Designing a minibinder for ribonuclease P protein

The binder covers a stretch of strand on the target, the loop leading into it and the face of a nearby helix, a surface with many arginine and lysine side chains. The target is the protein component of ribonuclease P from the Bacteroidota/Chlorobiota group.

Target sequence: MAALQEQALSGGGPRGTNRLPRAFRLRRQRLIRPLFDRSRTDVGTIAKGCVRLLYRIVPRCEVGVNVPVQVGFSAGRQARRAVVRNRIRRLLRETYRLHQHPLVALFRNRSDTLTLMILYRADPAAARECIRRDLPRALQRLTEQLKNTLLEG

Starting binder, 88 residues: SPELGEIIYLMAEFFVSRGYDFSYEGHKGEDIVIVENSKDKVLMKLSLKNLSQKQLEELLETIKELSKDPDVSFEEAKKRLEKVVNEN

Backbone model:
């Protein structure tokens, strides 16, 4: 009922399956902190141009929700103003949302969750062009890397 | 091993700062590093699996030395890293 009313009232709400629900957002520090721990070797990394991905595969019982992927976004250290950082995070989130489906599909029917941080690592002024170019490449590389790893195991 | 984690970090910073793409996969102990150019051509693939403590320490020192040398070529860096990994 409420979802149908919101779609009608918004007049042009988000298209279909490209949503990024709250349960898909990586928010708990217990899950985020290990991704930045240099002493760990179970954290994968992919760097494509201006974007870096940090990821780890975690049993769903340890995540605490039954979802295939949880994703977080970081604007990096070069963006000194909050408005700029928020714009970069929004660009990352919007681009991820449009390219998420192959990655989500890999984990939909598994007993684990992909925990993923997406970081922008370049000049804030270039963010829109670089993110649009490089994040899809990084997500494609991650999907292919995980396909090979999960199939071989 | 804290050496392996630091090596992965320093390798990523070294190659990325020089315009290369970098990936590391450690799931199920694979410990594979891949470096590519911007056109997704693989330029180096290293297995860091089963390195001795001596190799880990030498690899850490090698990547630190490379990081201090702004003029080192990709091929020289690759050669020095591969030498340490393949010493067995």
């Amino acid at each position: 009922m409420a979802a149908l009313q919101e779609q009608a009232l918004s007049g042009g709400g988000p298209r279909g399956t490209n949503r990024l629900p709250r349960a898909f957002r990586l928010r708990r520090q217990r899950l985020i902190r290990p991704l930045f721990d240099r002493s760990r070797t179970d954290v994968g990394t992919i760097a494509k141009g201006c974007v870096r991905l940090l990821y780890r595969i975690v049993p769903r019982c340890e995540v605490g929700v039954n979802v295939p992927v949880q994703v977080g976004f970081s604007a990096g250290r070069q963006a000194r103003r909050a408005v700029v950082r928020n714009r970069i995070r929004r660009l990352l989130r919007e681009t991820y949302r449009l390219h998420q489906h192959p990655l989500v599909a890999l984990f939909r029917n598994r007993s684990d969750t992909l925990t993923l941080m997406i970081l922008y690592r370049a000049d804030p002024a270039a963010a829109r062009e670089c993110i649009r170019r490089d994040l899809p490449r990084a997500l494609q590389r991650l999907t292919e890397q995980l396909k090979n790893t999960l199939l071989e195991g | 091993s804290p050496e392996l984690g630091e090596i992965i970090y320093l390798m990523a910073e070294f190659f990325v700062s020089r315009g290369y793409d970098f990936s590391y996969e450690g799931h199920k102990g694979e410990d594979i590093v891949i470096v590519e150019n911007s056109k997704d051509k693989v330029l180096m693939k290293l297995s860091l699996k089963n390195l001795s403590q001596k190799q880990l320490e030498e690899l850490l020192e090698t990547i630190k030395e490379l990081s201090k040398d702004p003029d080192v070529s990709f091929e020289e860096a690759k050669k020095r890293l591969e030498k340490v990994v393949n010493e067995n």

Every structure and every effect on binding described here comes from computation rather than experiment. Each mutant is compared with the parent sequence, the best design up to that point, and all substitutions are in the binder.

Problem. What follows from the loop substitutions S38→E and D40→H?

Solution. Affinity is expected to fall. Binder D40 forms salt bridges with target K48 and R137, whereas histidine only packs and hydrogen-bonds with K48. The backbone hydrogen bond from position 38 to target R137 also disappears, as does binder D21's salt bridge to it. Weaker engagement of R137 may be responsible.

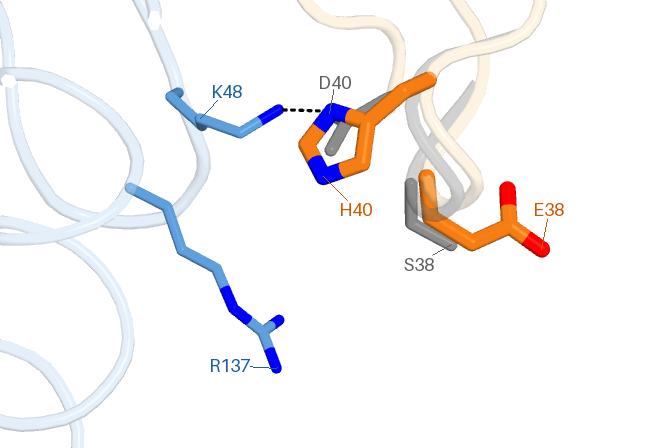
D40→H and S38→E beside target K48 and R137, with old side chains gray, new ones orange and target residues blue. In every panel, a dashed line is a polar contact in that particular model; the description keeps to bonds found in a majority of the models.

Problem. How do L4→F and E6→N, in the first helix, affect binding?

Solution. The pair is expected to reduce affinity. Phenylalanine rests against target T41 as leucine does, but asparagine replaces E6's salt bridge to target R38 with a hydrogen bond. Either the added bulk or the lost charge could be the cause.

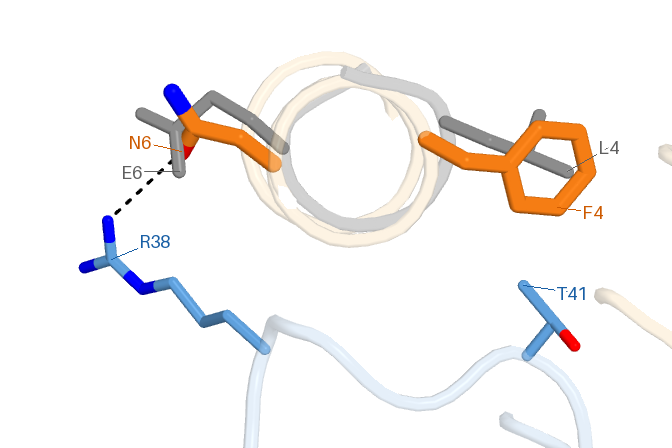
E6→N and L4→F with target R38 and T41.

Problem. What if E6→R is combined with Y24→S in the first strand and E36→L in the second?

Solution. Weaker binding is predicted. Serine preserves the backbone pairing with target T45 and gains other hydrogen bonds, but lacks tyrosine's packing on target V43 and its bond to the T41 backbone. Removing the glutamates also costs salt bridges to target R38, K48 and R141. The blame cannot be divided among these losses.

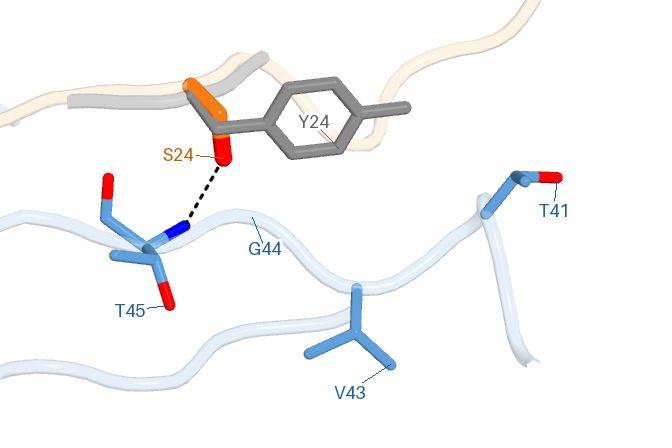
Y24→S near target T41, V43, G44 and T45.

Problem. What comes of Y9→Q in the first helix, with D21→E and I34→D in the strands?

Solution. Expected affinity is about the same. Glutamine still lies against target R38, and E21 keeps the salt bridges to target K48 and R137. Binder D34 gains a salt bridge to target R141 while E6 loses its own to R38, so the effects may cancel.

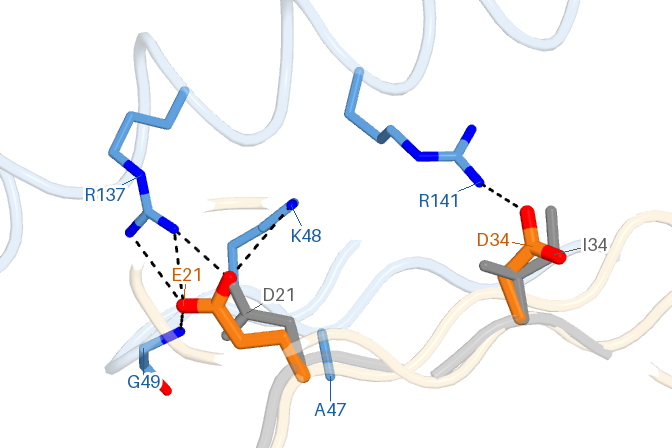
D21→E and I34→D with target A47, K48, G49, R137 and R141.

Problem. What does E13→A do in the first helix?

Solution. It is expected to leave affinity essentially unchanged. The salt bridge to target R52 goes and alanine makes no lasting contact, suggesting that this charge pair contributes little.

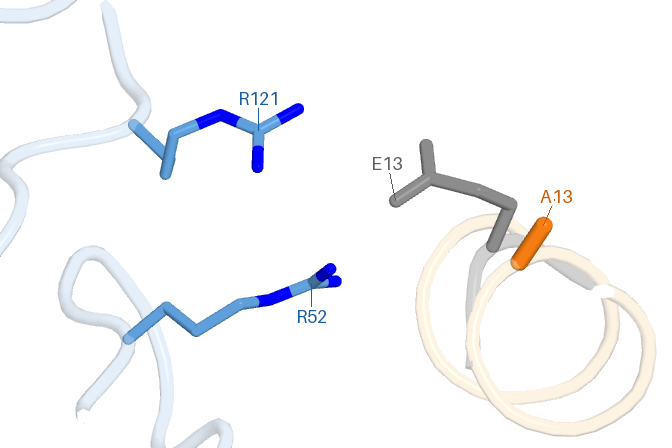
E13→A beside target R52 and R121.

Problem. How does the same helix respond to E6→D and A12→G?

Solution. A large reduction in affinity is expected. No reliable bound structure emerges, so contacts cannot explain it. Aspartate has less reach than the glutamate that pairs with target R38, and both new residues favor helices less, which may unsettle the binder.

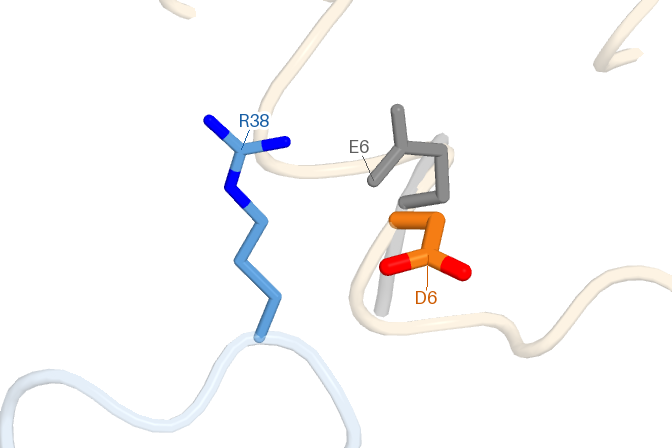
E6→D near target R38, with the mutant overlaid on the parent's pose.

Problem. What is the effect of E25→N in the first strand?

Solution. This substitution is expected to enhance affinity, and the mutant becomes the parent sequence. Like glutamate, asparagine hydrogen-bonds to target Y55 and lies against Q145, but it adds a hydrogen bond to target T149. A short, neutral amide seems to suit these uncharged polar neighbors.

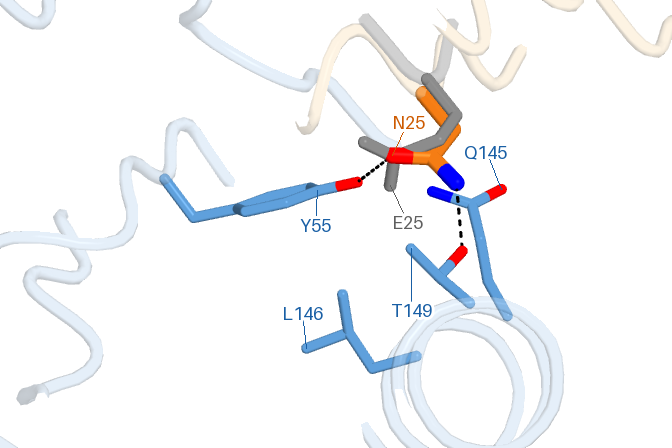
E25→N among target Y55, Q145, L146 and T149.

Problem. What happens with D21→G in that strand?

Solution. Little change in affinity is expected. Glycine gives up salt bridges to target K48 and R137 and a hydrogen bond to the G49 backbone, leaving only a faint touch on A47. The contacts do not explain why this costs so little.

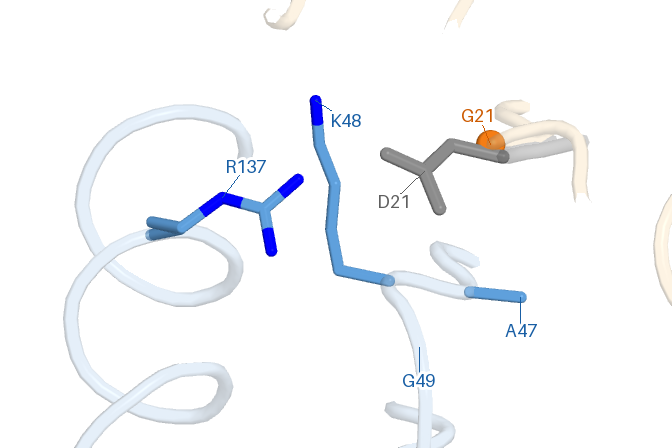
D21→G with target A47, K48, G49 and R137.

Problem. And what about D21→I?

Solution. Predicted affinity again holds level. Isoleucine packs against target K48, which loses its salt bridges to binder residues 21, 36 and 40. New contacts may compensate: binder V16 meets target A47 and K48, and binder Y9 hydrogen-bonds to target R121.

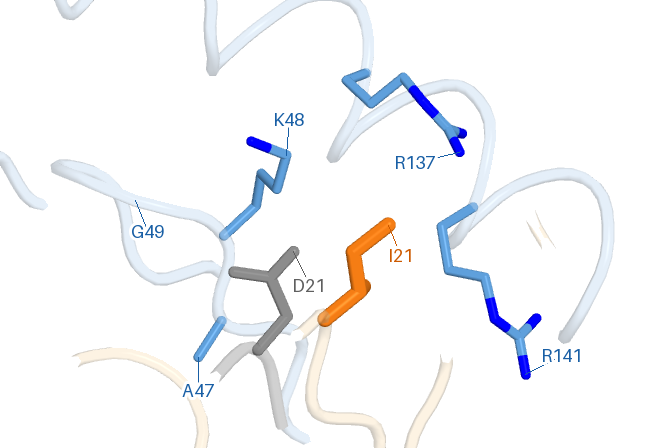
D21→I with target A47, K48, G49, R137 and R141.

Problem. How does helix substitution L4→R fare alongside loop substitution S38→E?

Solution. Together they are expected to reduce affinity. Packing on target T41 and the backbone hydrogen bond to target R137 both survive, so the contacts offer no explanation. S38→E also appears in an earlier weakened mutant, but neither isolates it.

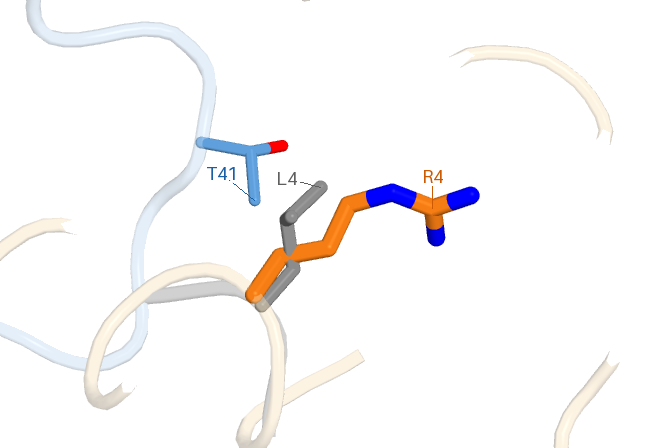
L4→R beside target T41.

Problem. What results from S1→D and P2→K at the N-terminus, plus I34→T in the second strand?

Solution. No appreciable shift in affinity is expected. Before and after, the terminal residues only graze the target loop around S39, and position 34 only grazes target R141, which probably explains the tolerance.

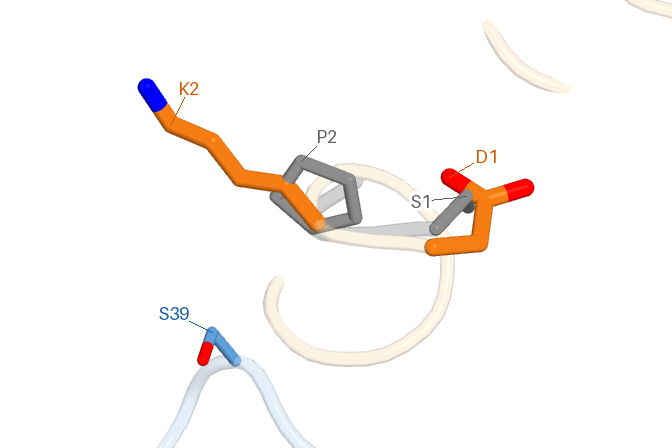
S1→D and P2→K near target S39.

Problem. What does G5→D bring to the first helix?

Solution. It is expected to reduce affinity sharply. Glycine sits lightly against target R38, R40 and T41. Aspartate presses on R38 and S39 without forming a salt bridge, while binder L4 loses target T41 and binder S23 loses target I46. The side chain probably pushes the helix out of place.

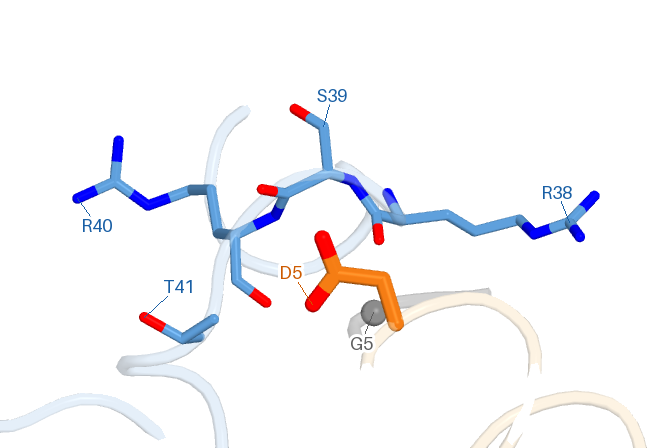
G5→D beside target R38, S39, R40 and T41.

Problem. How does D21→N perform with H27→V, in the loop after the first strand?

Solution. Enhanced affinity is expected, making this the new parent sequence. Asparagine keeps the hydrogen bond to the target G49 backbone but drops the salt bridges. Histidine packs on target I57 and T149, whereas valine packs on I57 and Y55, and binder K28 now meets T149. Given the tolerance at position 21, valine's hydrophobic fit is a plausible, unproven cause.

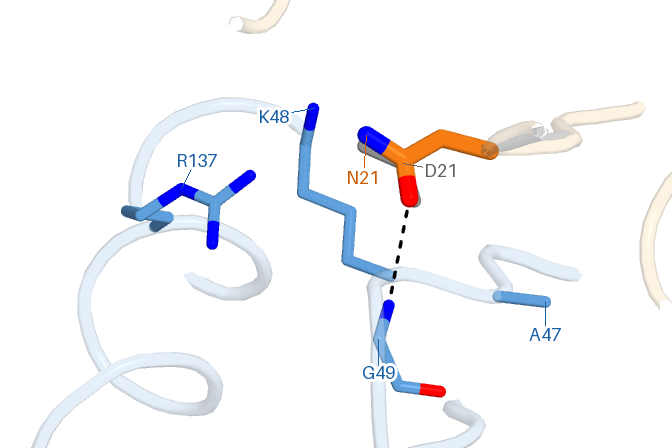
D21→N with target A47, K48, G49 and R137.

Problem. What happens when S1→D and the helix substitution A12→L accompany the reversal N21→D?

Solution. The combination is expected to enhance affinity and is carried forward as the parent sequence. Leucine packs against target R52, which alanine hardly reaches, perhaps using the arginine's nonpolar stem. D21 regains its salt bridges to target K48 and R137, D1 remains peripheral, and binder E6 loses its salt bridge to target R38. No single substitution can claim the gain.

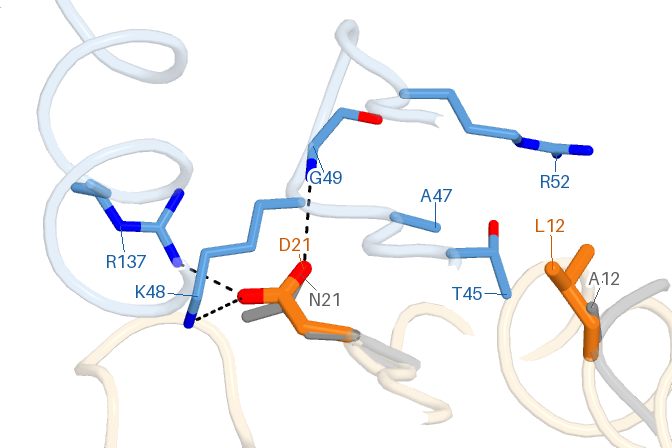
N21→D and A12→L with target T45, A47, K48, G49, R52 and R137.

Problem. What does N25→G do in the first strand?

Solution. The model points to reduced affinity. Glycine cannot supply asparagine's hydrogen bonds to target Y55 and T149, and its flexibility may also loosen the strand.

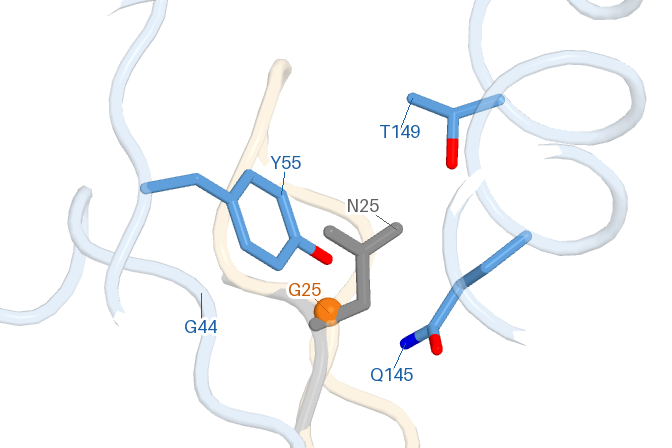
N25→G near target G44, Y55, Q145 and T149.

Problem. What is the outcome of L4→P in the helix, N25→A in the strand and E30→K in the loop?

Solution. Expected affinity drops steeply. The complex cannot be modelled with confidence, so any explanation is tentative. Proline may distort the helix where L4 meets target T41, alanine cannot make N25's side-chain hydrogen bonds, and lysine reverses a charge beside target T149.

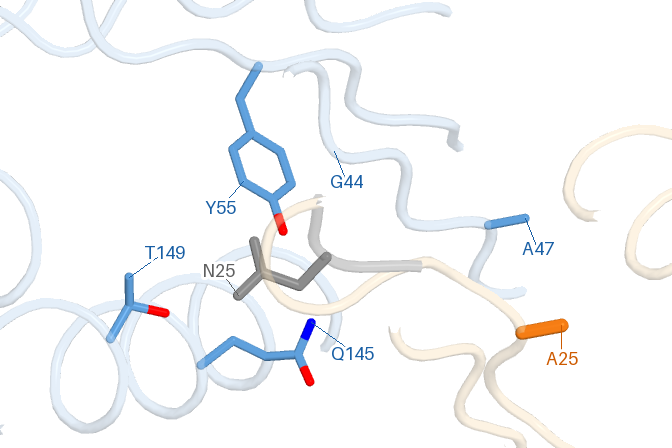
N25→A near target G44, A47, Y55, Q145 and T149, with the mutant overlaid on the parent's pose.

The best design overall carries S1→D, A12→L, E25→N and H27→V, with D21 restored. Its interface is modelled with confidence, and its predicted affinity is far above that of the starting binder.

Final sequence: DPELGEIIYLMLEFFVSRGYDFSYNGVKGEDIVIVENSKDKVLMKLSLKNLSQKQLEELLETIKELSKDPDVSFEEAKKRLEKVVNEN

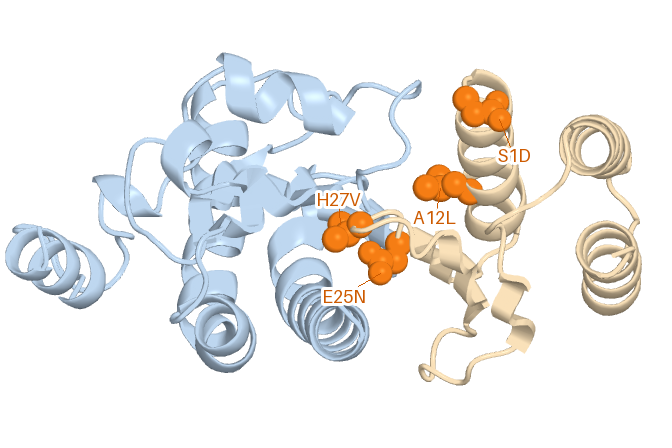
The final complex, with the target pale blue, the binder pale orange and side chains that differ from the start as orange spheres.

The predictions favor a binder whose F22 and Y24 pair backbone to backbone with target A47 and T45. The clearest side-chain preference is at binder position 25, where asparagine links target Y55 and T149 and outperforms both glutamate and glycine. Hydrophobic residues at binder 27, against target Y55 and I57, and at 12, against target R52, also appear favorable, though neither is tested alone.

Acidic binder residues E36 and D40 complement target K48, R137 and R141 and seem worth keeping, although the evidence comes from combined substitutions. Charge is not rewarded everywhere: binder positions 13 and 21 can lose it at little predicted cost. In the first helix, the predictions favor leucine at 4 against target T41 and glycine at 5 beside the target loop. They argue against crowding that spot and, more tentatively, against introducing proline or further glycine into the helix.